# Nanobody design against a Polarella glacialis galectin

The target was a galectin from Polarella glacialis, possibly a single domain of the protein.

Target sequence: MKSGRVYRWALVIEQVNRERPEIQFGIQGTNFEHPWRLVTTTRCSRSRDADERWTRRPGGDRQIQEHDVVHLELDFRESQGELRMAINTEPFEIVFREIPTARPVMPTVMLGGHGSRVRVQATSRFSNDP

Starting nanobody (both chains numbered sequentially): QVQLVESGGALVQPGGSLRLSCAASGFTDNDLIFRWYRQAPGKEREWVAGMDVLFDVTSYEDSVKGRFTISRDDARNTVYLQMNSLKPEDTAVYYCNVTNEEEYWGQGTQVTVSS

Here is the predicted structure of the unmutated complex.
Amino acid sequence: MKSGRVYRWALVIEQVNRERPEIQFGIQGTNFEHPWRLVTTTRCSRSRDADERWTRRPGGDRQIQEHDVVHLELDFRESQGELRMAINTEPFEIVFREIPTARPVMPTVMLGGHGSRVRVQATSRFSNDP
Amino acid sequence: QVQLVESGGALVQPGGSLRLSCAASGFTDNDLIFRWYRQAPGKEREWVAGMDVLFDVTSYEDSVKGRFTISRDDARNTVYLQMNSLKPEDTAVYYCNVTNEEEYWGQGTQVTVSS
């Protein structure tokens, strides 16, 4: 059986350091150097590719701010994974496509300095597809 | 087993008020995100408002802020959309949506604002 899973978690942005406000988040592979990351402080989301270059992705001009809840959904039900994001109660939007499903990945959060605080919480159990 | 049932749609005059209800049954988790969408004739469905039950967060699309309020009955999974100061531009079919690990939709309720 190789039914895919859907993983959900939330980042509660409890406090943002005003001098180092950048918070990076997303997923990374345990053995890869090509993390799928987003940055809270830009007007657009950014990711790093294999060359460690930042690329703009569609998502409008919305910055993620203190007290926002960022919902993340990793969907491995197809042959390639998708990462989706919703800020507060806004609709989910795809932020990364074509994520390899054959290797383990994990949530990641990186803070820019002291005084920033993010709480990570799983919001759904493992999904077994019908 | 999962069901979403909207109600409360009606014809009202500009400046009037309506309250929509979304009754959700068959859900056992407390990590639901309730959303209201609307679709005017010939337009794409658009997000209007939402409520994150677990984190107690509400948010609204800019054109309805201050006029629409989403609320929930704590004793049951029923979500309300109070719509005040209604405008002809609010005319649409309003849909309830719930997201947990899946996405669920109701059948919609028609709101018509006309003088």

All structures and binding outcomes here are computed predictions, not measurements.

## F55E + E102I

Predicted affinity was far lower than for the starting design, and the variant could not be placed reliably on the target. In CDR2, F55 had lain against target A10, V12, V69, H71, Q121 and T123, a partly hydrophobic patch probably ill suited to a carboxylate. In CDR3, E102 had formed a salt bridge with target R77, which isoleucine cannot do. Either mutation could have been responsible.

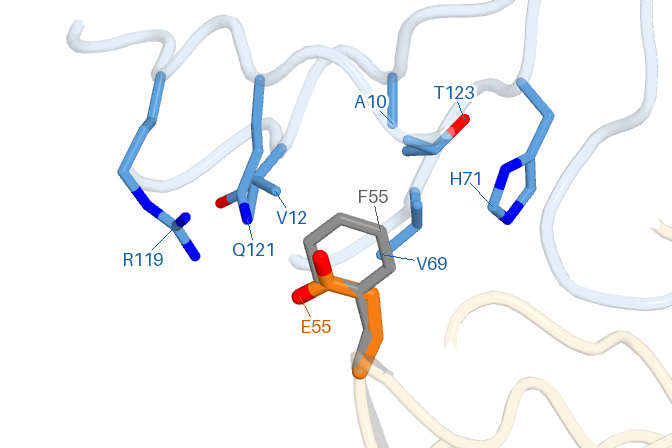
F55E laid onto the earlier pose, with the old side chain gray, the new one orange and target residues including A10, V12, V69 and H71 blue. Here and below, any dashes link polar atoms that lie close in one sampled model; the text counts only contacts that most of the models share.

## S59Y

This variant greatly underperformed the starting design in silico. S59, in CDR2, had hydrogen-bonded to both the backbone and side chain of target T89, whereas tyrosine gave no dependable binding pose. Its hydroxyl sits at the end of a bulky ring, probably too far out to replace serine's.

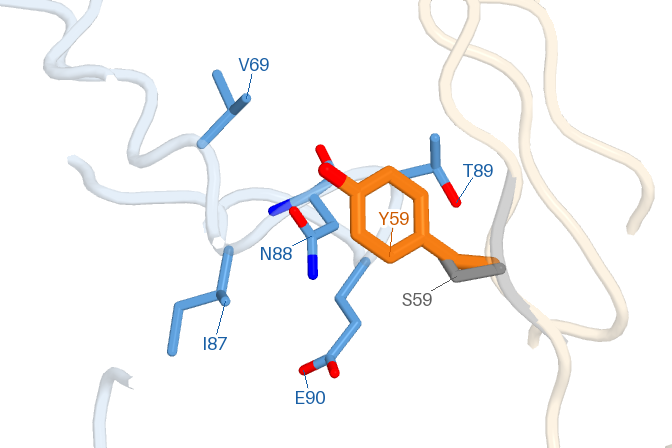
S59Y laid onto the earlier pose, beside target N88, T89 and E90.

## L54F + T58I

Predicted affinity was essentially unchanged. In CDR2, L54 had only grazed target Q121 and T123, and the larger phenylalanine settled against Q121. T58 had brushed target T89, while isoleucine made no consistent contact. Both positions appeared peripheral, and the starting design remained the running best.

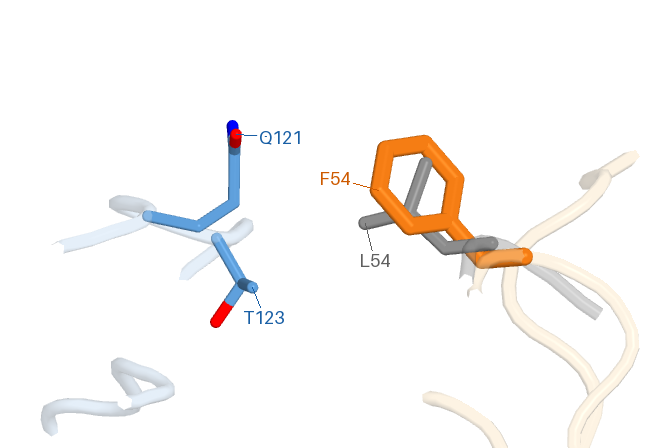
L54F with target Q121 and T123.

## N100S

Predicted affinity increased, making this variant the running best. Asparagine and serine at this CDR3 position both hydrogen-bonded to target R8 through their own backbone. The new contact came from neighboring E101, which now rested against target F126. The smaller side chain may have let the loop settle differently, though the contacts did not establish this.

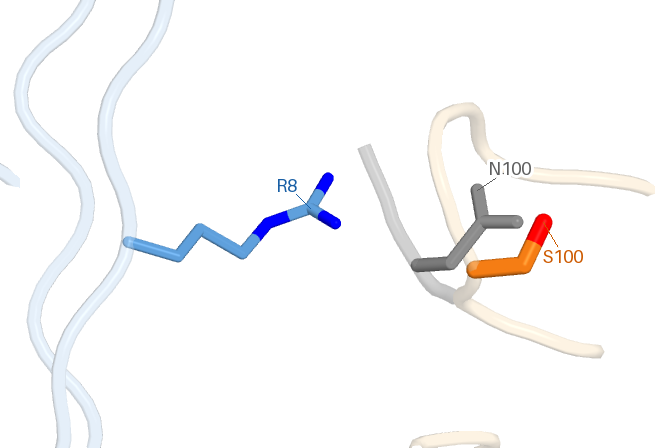
N100S with target R8.

## E101D

This variant performed about as well as the running best in silico and was not kept. The shorter aspartate retained the CDR3 contact with target F126 but lost the bond from its backbone to target R8. Elsewhere, binder D31 gained packing against target S124.

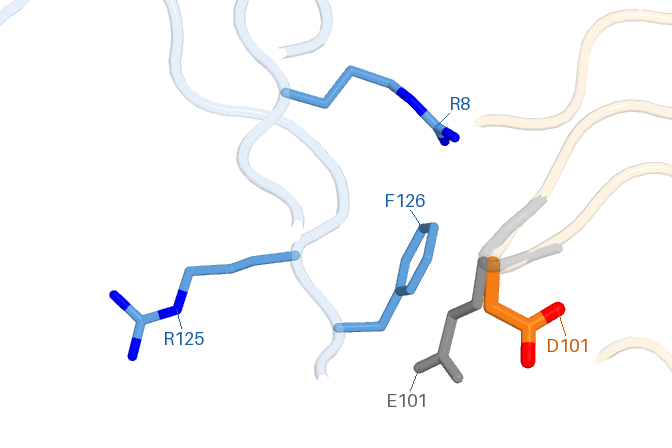
E101D with target R8, R125 and F126.

## D31A + I33G

Predicted affinity fell sharply, and no convincing complex emerged. In CDR1, D31 had been hydrogen-bonding to the backbone and side chain of target S124, and I33 had packed against target H71 and T89. Alanine has no polar side-chain group, and glycine leaves the space of an isoleucine empty. Both losses were plausible causes, but they were not tested separately.

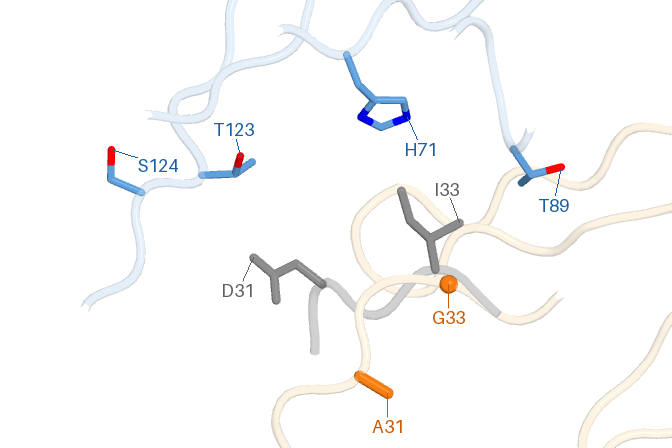
D31A and I33G with target H71, T89, T123 and S124.

## S59F

Predicted affinity was much lower than for the running best. Phenylalanine had no hydroxyl to continue serine's hydrogen bonds to target T89, and the binding pose became uncertain. Since tyrosine had fared similarly, this site probably lacked room for an aromatic ring.

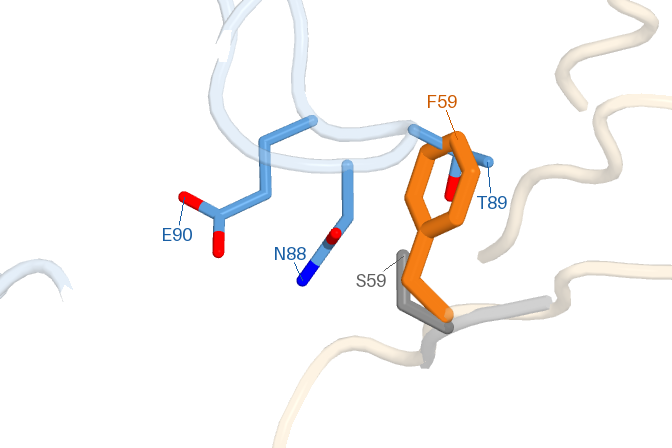
S59F laid onto the earlier pose, beside target N88, T89 and E90.

## E101A

Predicted affinity held about level, and the running best stayed. Alanine gave up both the backbone bond to target R8 and the packing on target F126, leaving only glancing contact with target R8 and S124. Together with E101D, this suggested that glutamate contributed little here. It also made the F126 contact a doubtful explanation for the gain from N100S.

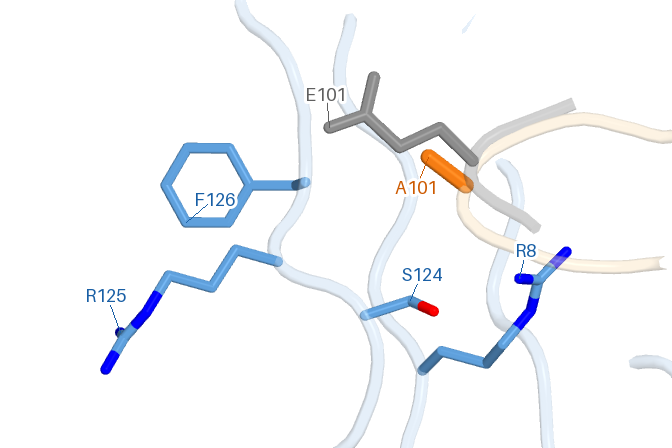
E101A with target R8, S124, R125 and F126.

## G50T + E102Q

The pair underperformed the running best by a wide margin in silico, with no reliable pose. The backbone of G50, in CDR2, had hydrogen-bonded to target T89, a close approach that a branched threonine could obstruct. E102 by now only skimmed target R8, so G50T was the likelier cause, though it was not isolated.

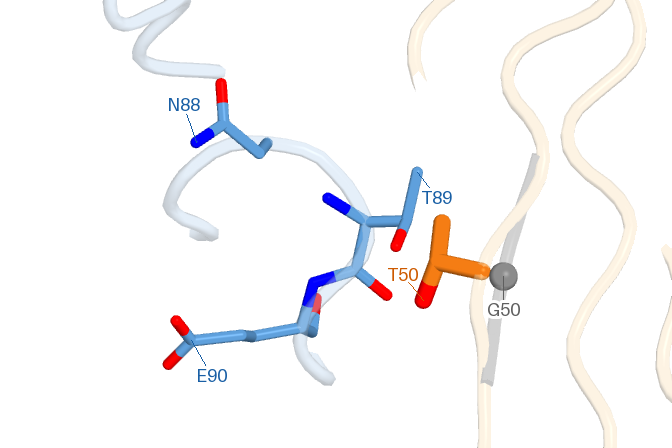
G50T laid onto the earlier pose, beside target N88, T89 and E90.

## D31N + T99Q

Predicted affinity was higher, and both mutations joined N100S in the running best. In CDR1, D31's bonds to target S124 gave way to a bond from N31 to the backbone of target T123. Unlike a carboxylate, an amide can donate hydrogen bonds as well as accept them. In CDR3, T99 had been in only marginal contact with target R8 and F92, while the longer glutamine packed against F92. Either change, or both, could have supplied the gain.

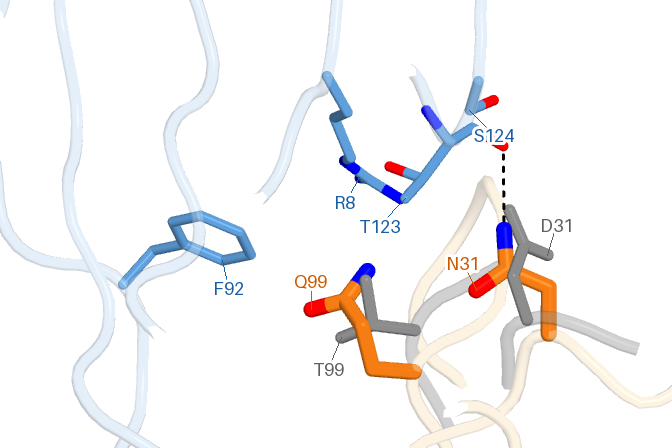
D31N and T99Q with target R8, F92, T123 and S124.

## N31Y + S59P

A large decrease in predicted affinity followed. Y31 leaned on target T123 without asparagine's hydrogen bond, and P59 touched target T89 without either of serine's. Framework W47 also lost its bond to the T89 backbone and its packing on target T89 and E90. A new bond from binder D29 to target S124 evidently did not compensate. Proline has neither a hydroxyl nor a backbone NH and may have disturbed the grip on this target loop, although N31Y could share the blame.

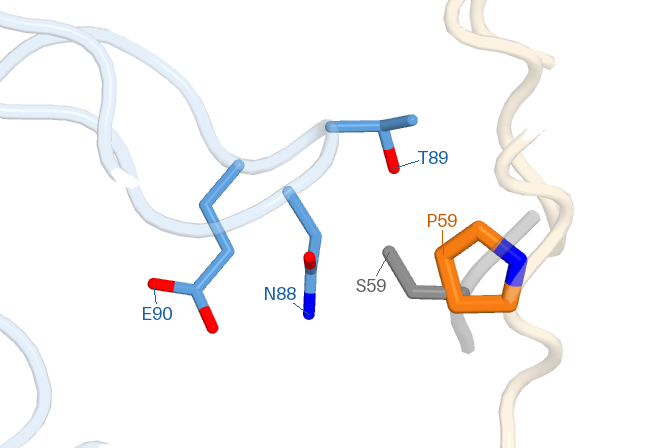
S59P with target N88, T89 and E90.

## F55Q + Q99Y

This variant fell far below the running best in silico. Q55 hydrogen-bonded to target R119 and Q121, but of phenylalanine's broad packing only the contact with target V69 survived. Y99 stayed against target F92, added packing on target R8 and hydrogen-bonded to target R8 and E73. Binder N31 lost its bond to target T123. The new polar contacts apparently could not make up for these losses, though neither mutation was tested alone.

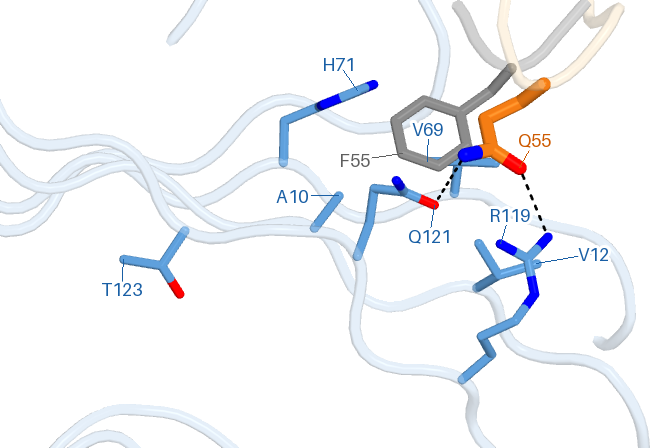
F55Q with target A10, V12, V69, H71, R119, Q121 and T123.

## G50N

Predicted affinity dropped steeply with this single mutation, and no trustworthy pose was found. Glycine's backbone had bonded to target T89, and asparagine probably crowded that approach. This agreed with the earlier threonine variant and suggested that position 50 had little room for a side chain.

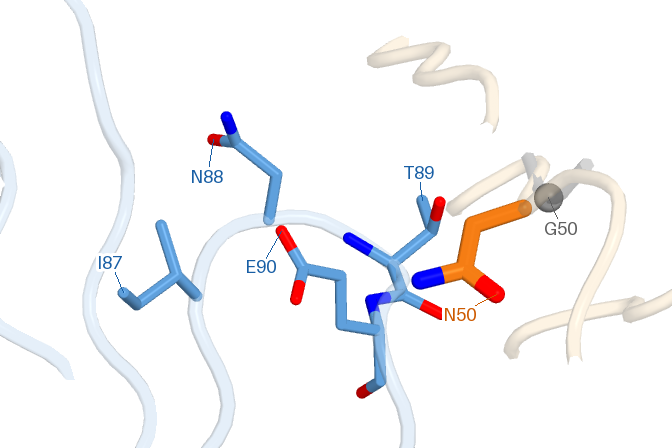
G50N laid onto the earlier pose, beside target I87, N88, T89 and E90.

## F55Q + V57R

Predicted affinity was lower than for the running best. Q55 again kept only target V69 from phenylalanine's packing partners. Nearby in CDR2, V57 had rested on target N88, whereas the long arginine reached target V69 and hydrogen-bonded to the backbone of target H67. Binder G50 lost its bond to target T89. Losing the ring probably contributed, but arginine's own effect could not be separated.

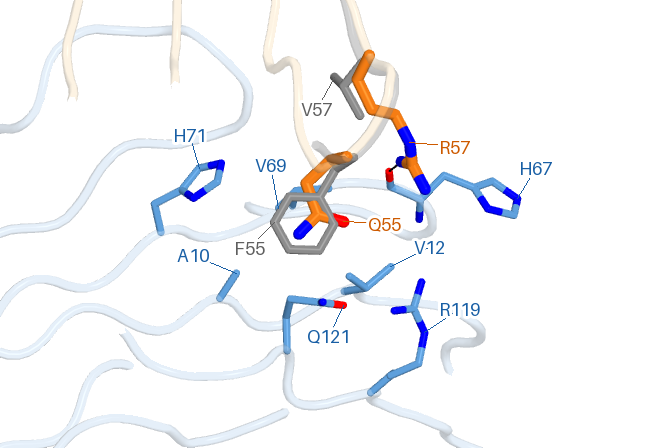
F55Q and V57R with target residues including V12, H67, V69 and H71.

## Q99T + S100H

The pair roughly matched the running best in silico and was not adopted. Returning to threonine left only faint contact with target R8 and F92, while H100 preserved the bond from its backbone to R8. Binder R35 gained packing on target T89, and binder E102 regained its salt bridge with target R77. These CDR3 positions appeared fairly tolerant, although opposing effects may have canceled.

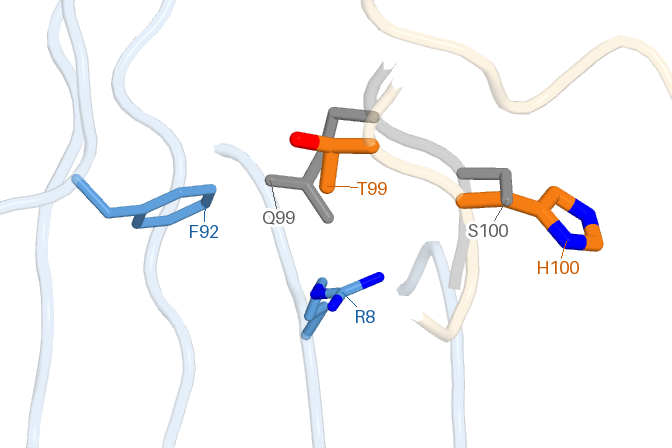
Q99T and S100H with target R8 and F92.

## F55M

Predicted affinity decreased. Methionine packed against target V69 and Q121 but no longer against A10, V12, H71 or T123, and binder E101 lost its backbone bond to target R8. This lone substitution suggested that hydrophobicity was not enough: a flat ring covered the patch better than a slim, flexible chain.

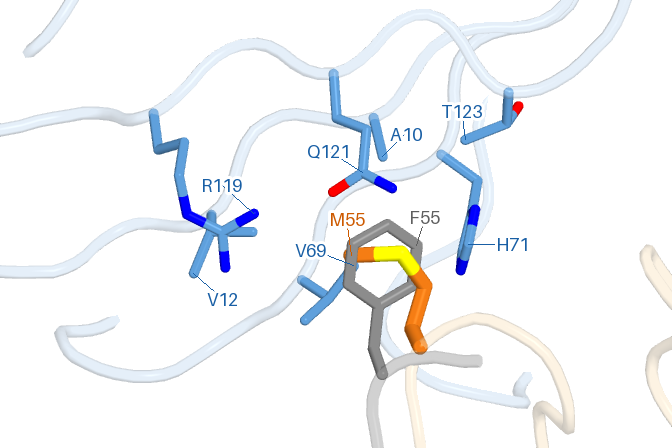
F55M with target A10, V12, V69, H71, R119, Q121 and T123.

## The best design

The best design carried D31N + T99Q + N100S. Its predicted affinity was far higher than that of the starting nanobody, and its interface was modelled with confidence.

Final sequence: QVQLVESGGALVQPGGSLRLSCAASGFTDNNLIFRWYRQAPGKEREWVAGMDVLFDVTSYEDSVKGRFTISRDDARNTVYLQMNSLKPEDTAVYYCNVQSEEEYWGQGTQVTVSS

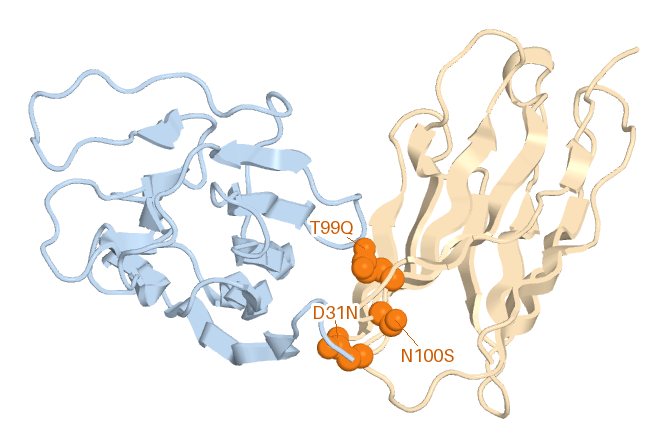
The final complex, with the target pale blue, the binder pale orange and the side chains that differ from the start as orange spheres.

## What this target wants from a binder

The predictions favored a close fit to the target loop from N88 to F92, especially T89. Binder position 50 did best as glycine and position 59 as serine, both hydrogen-bonding to T89. Binder I33, R35, Y37, W47 and V57 also contacted this loop and D52 bonded to target H71, though none was mutated alone. At binder position 55, the predictions favored phenylalanine spanning target A10, V12, V69, H71, Q121 and T123.

Gains in predicted affinity came from a small serine at binder position 100, and from the amides N31 and Q99 introduced together, which contacted the target T123 backbone and F92 respectively. Binder positions 54, 58 and 101 tolerated the changes tried.

The predictions argued against adding a side chain at binder position 50, placing an aromatic residue or proline at 59, trading the ring at 55 for a polar or flexible chain, and trimming 31 and 33 together.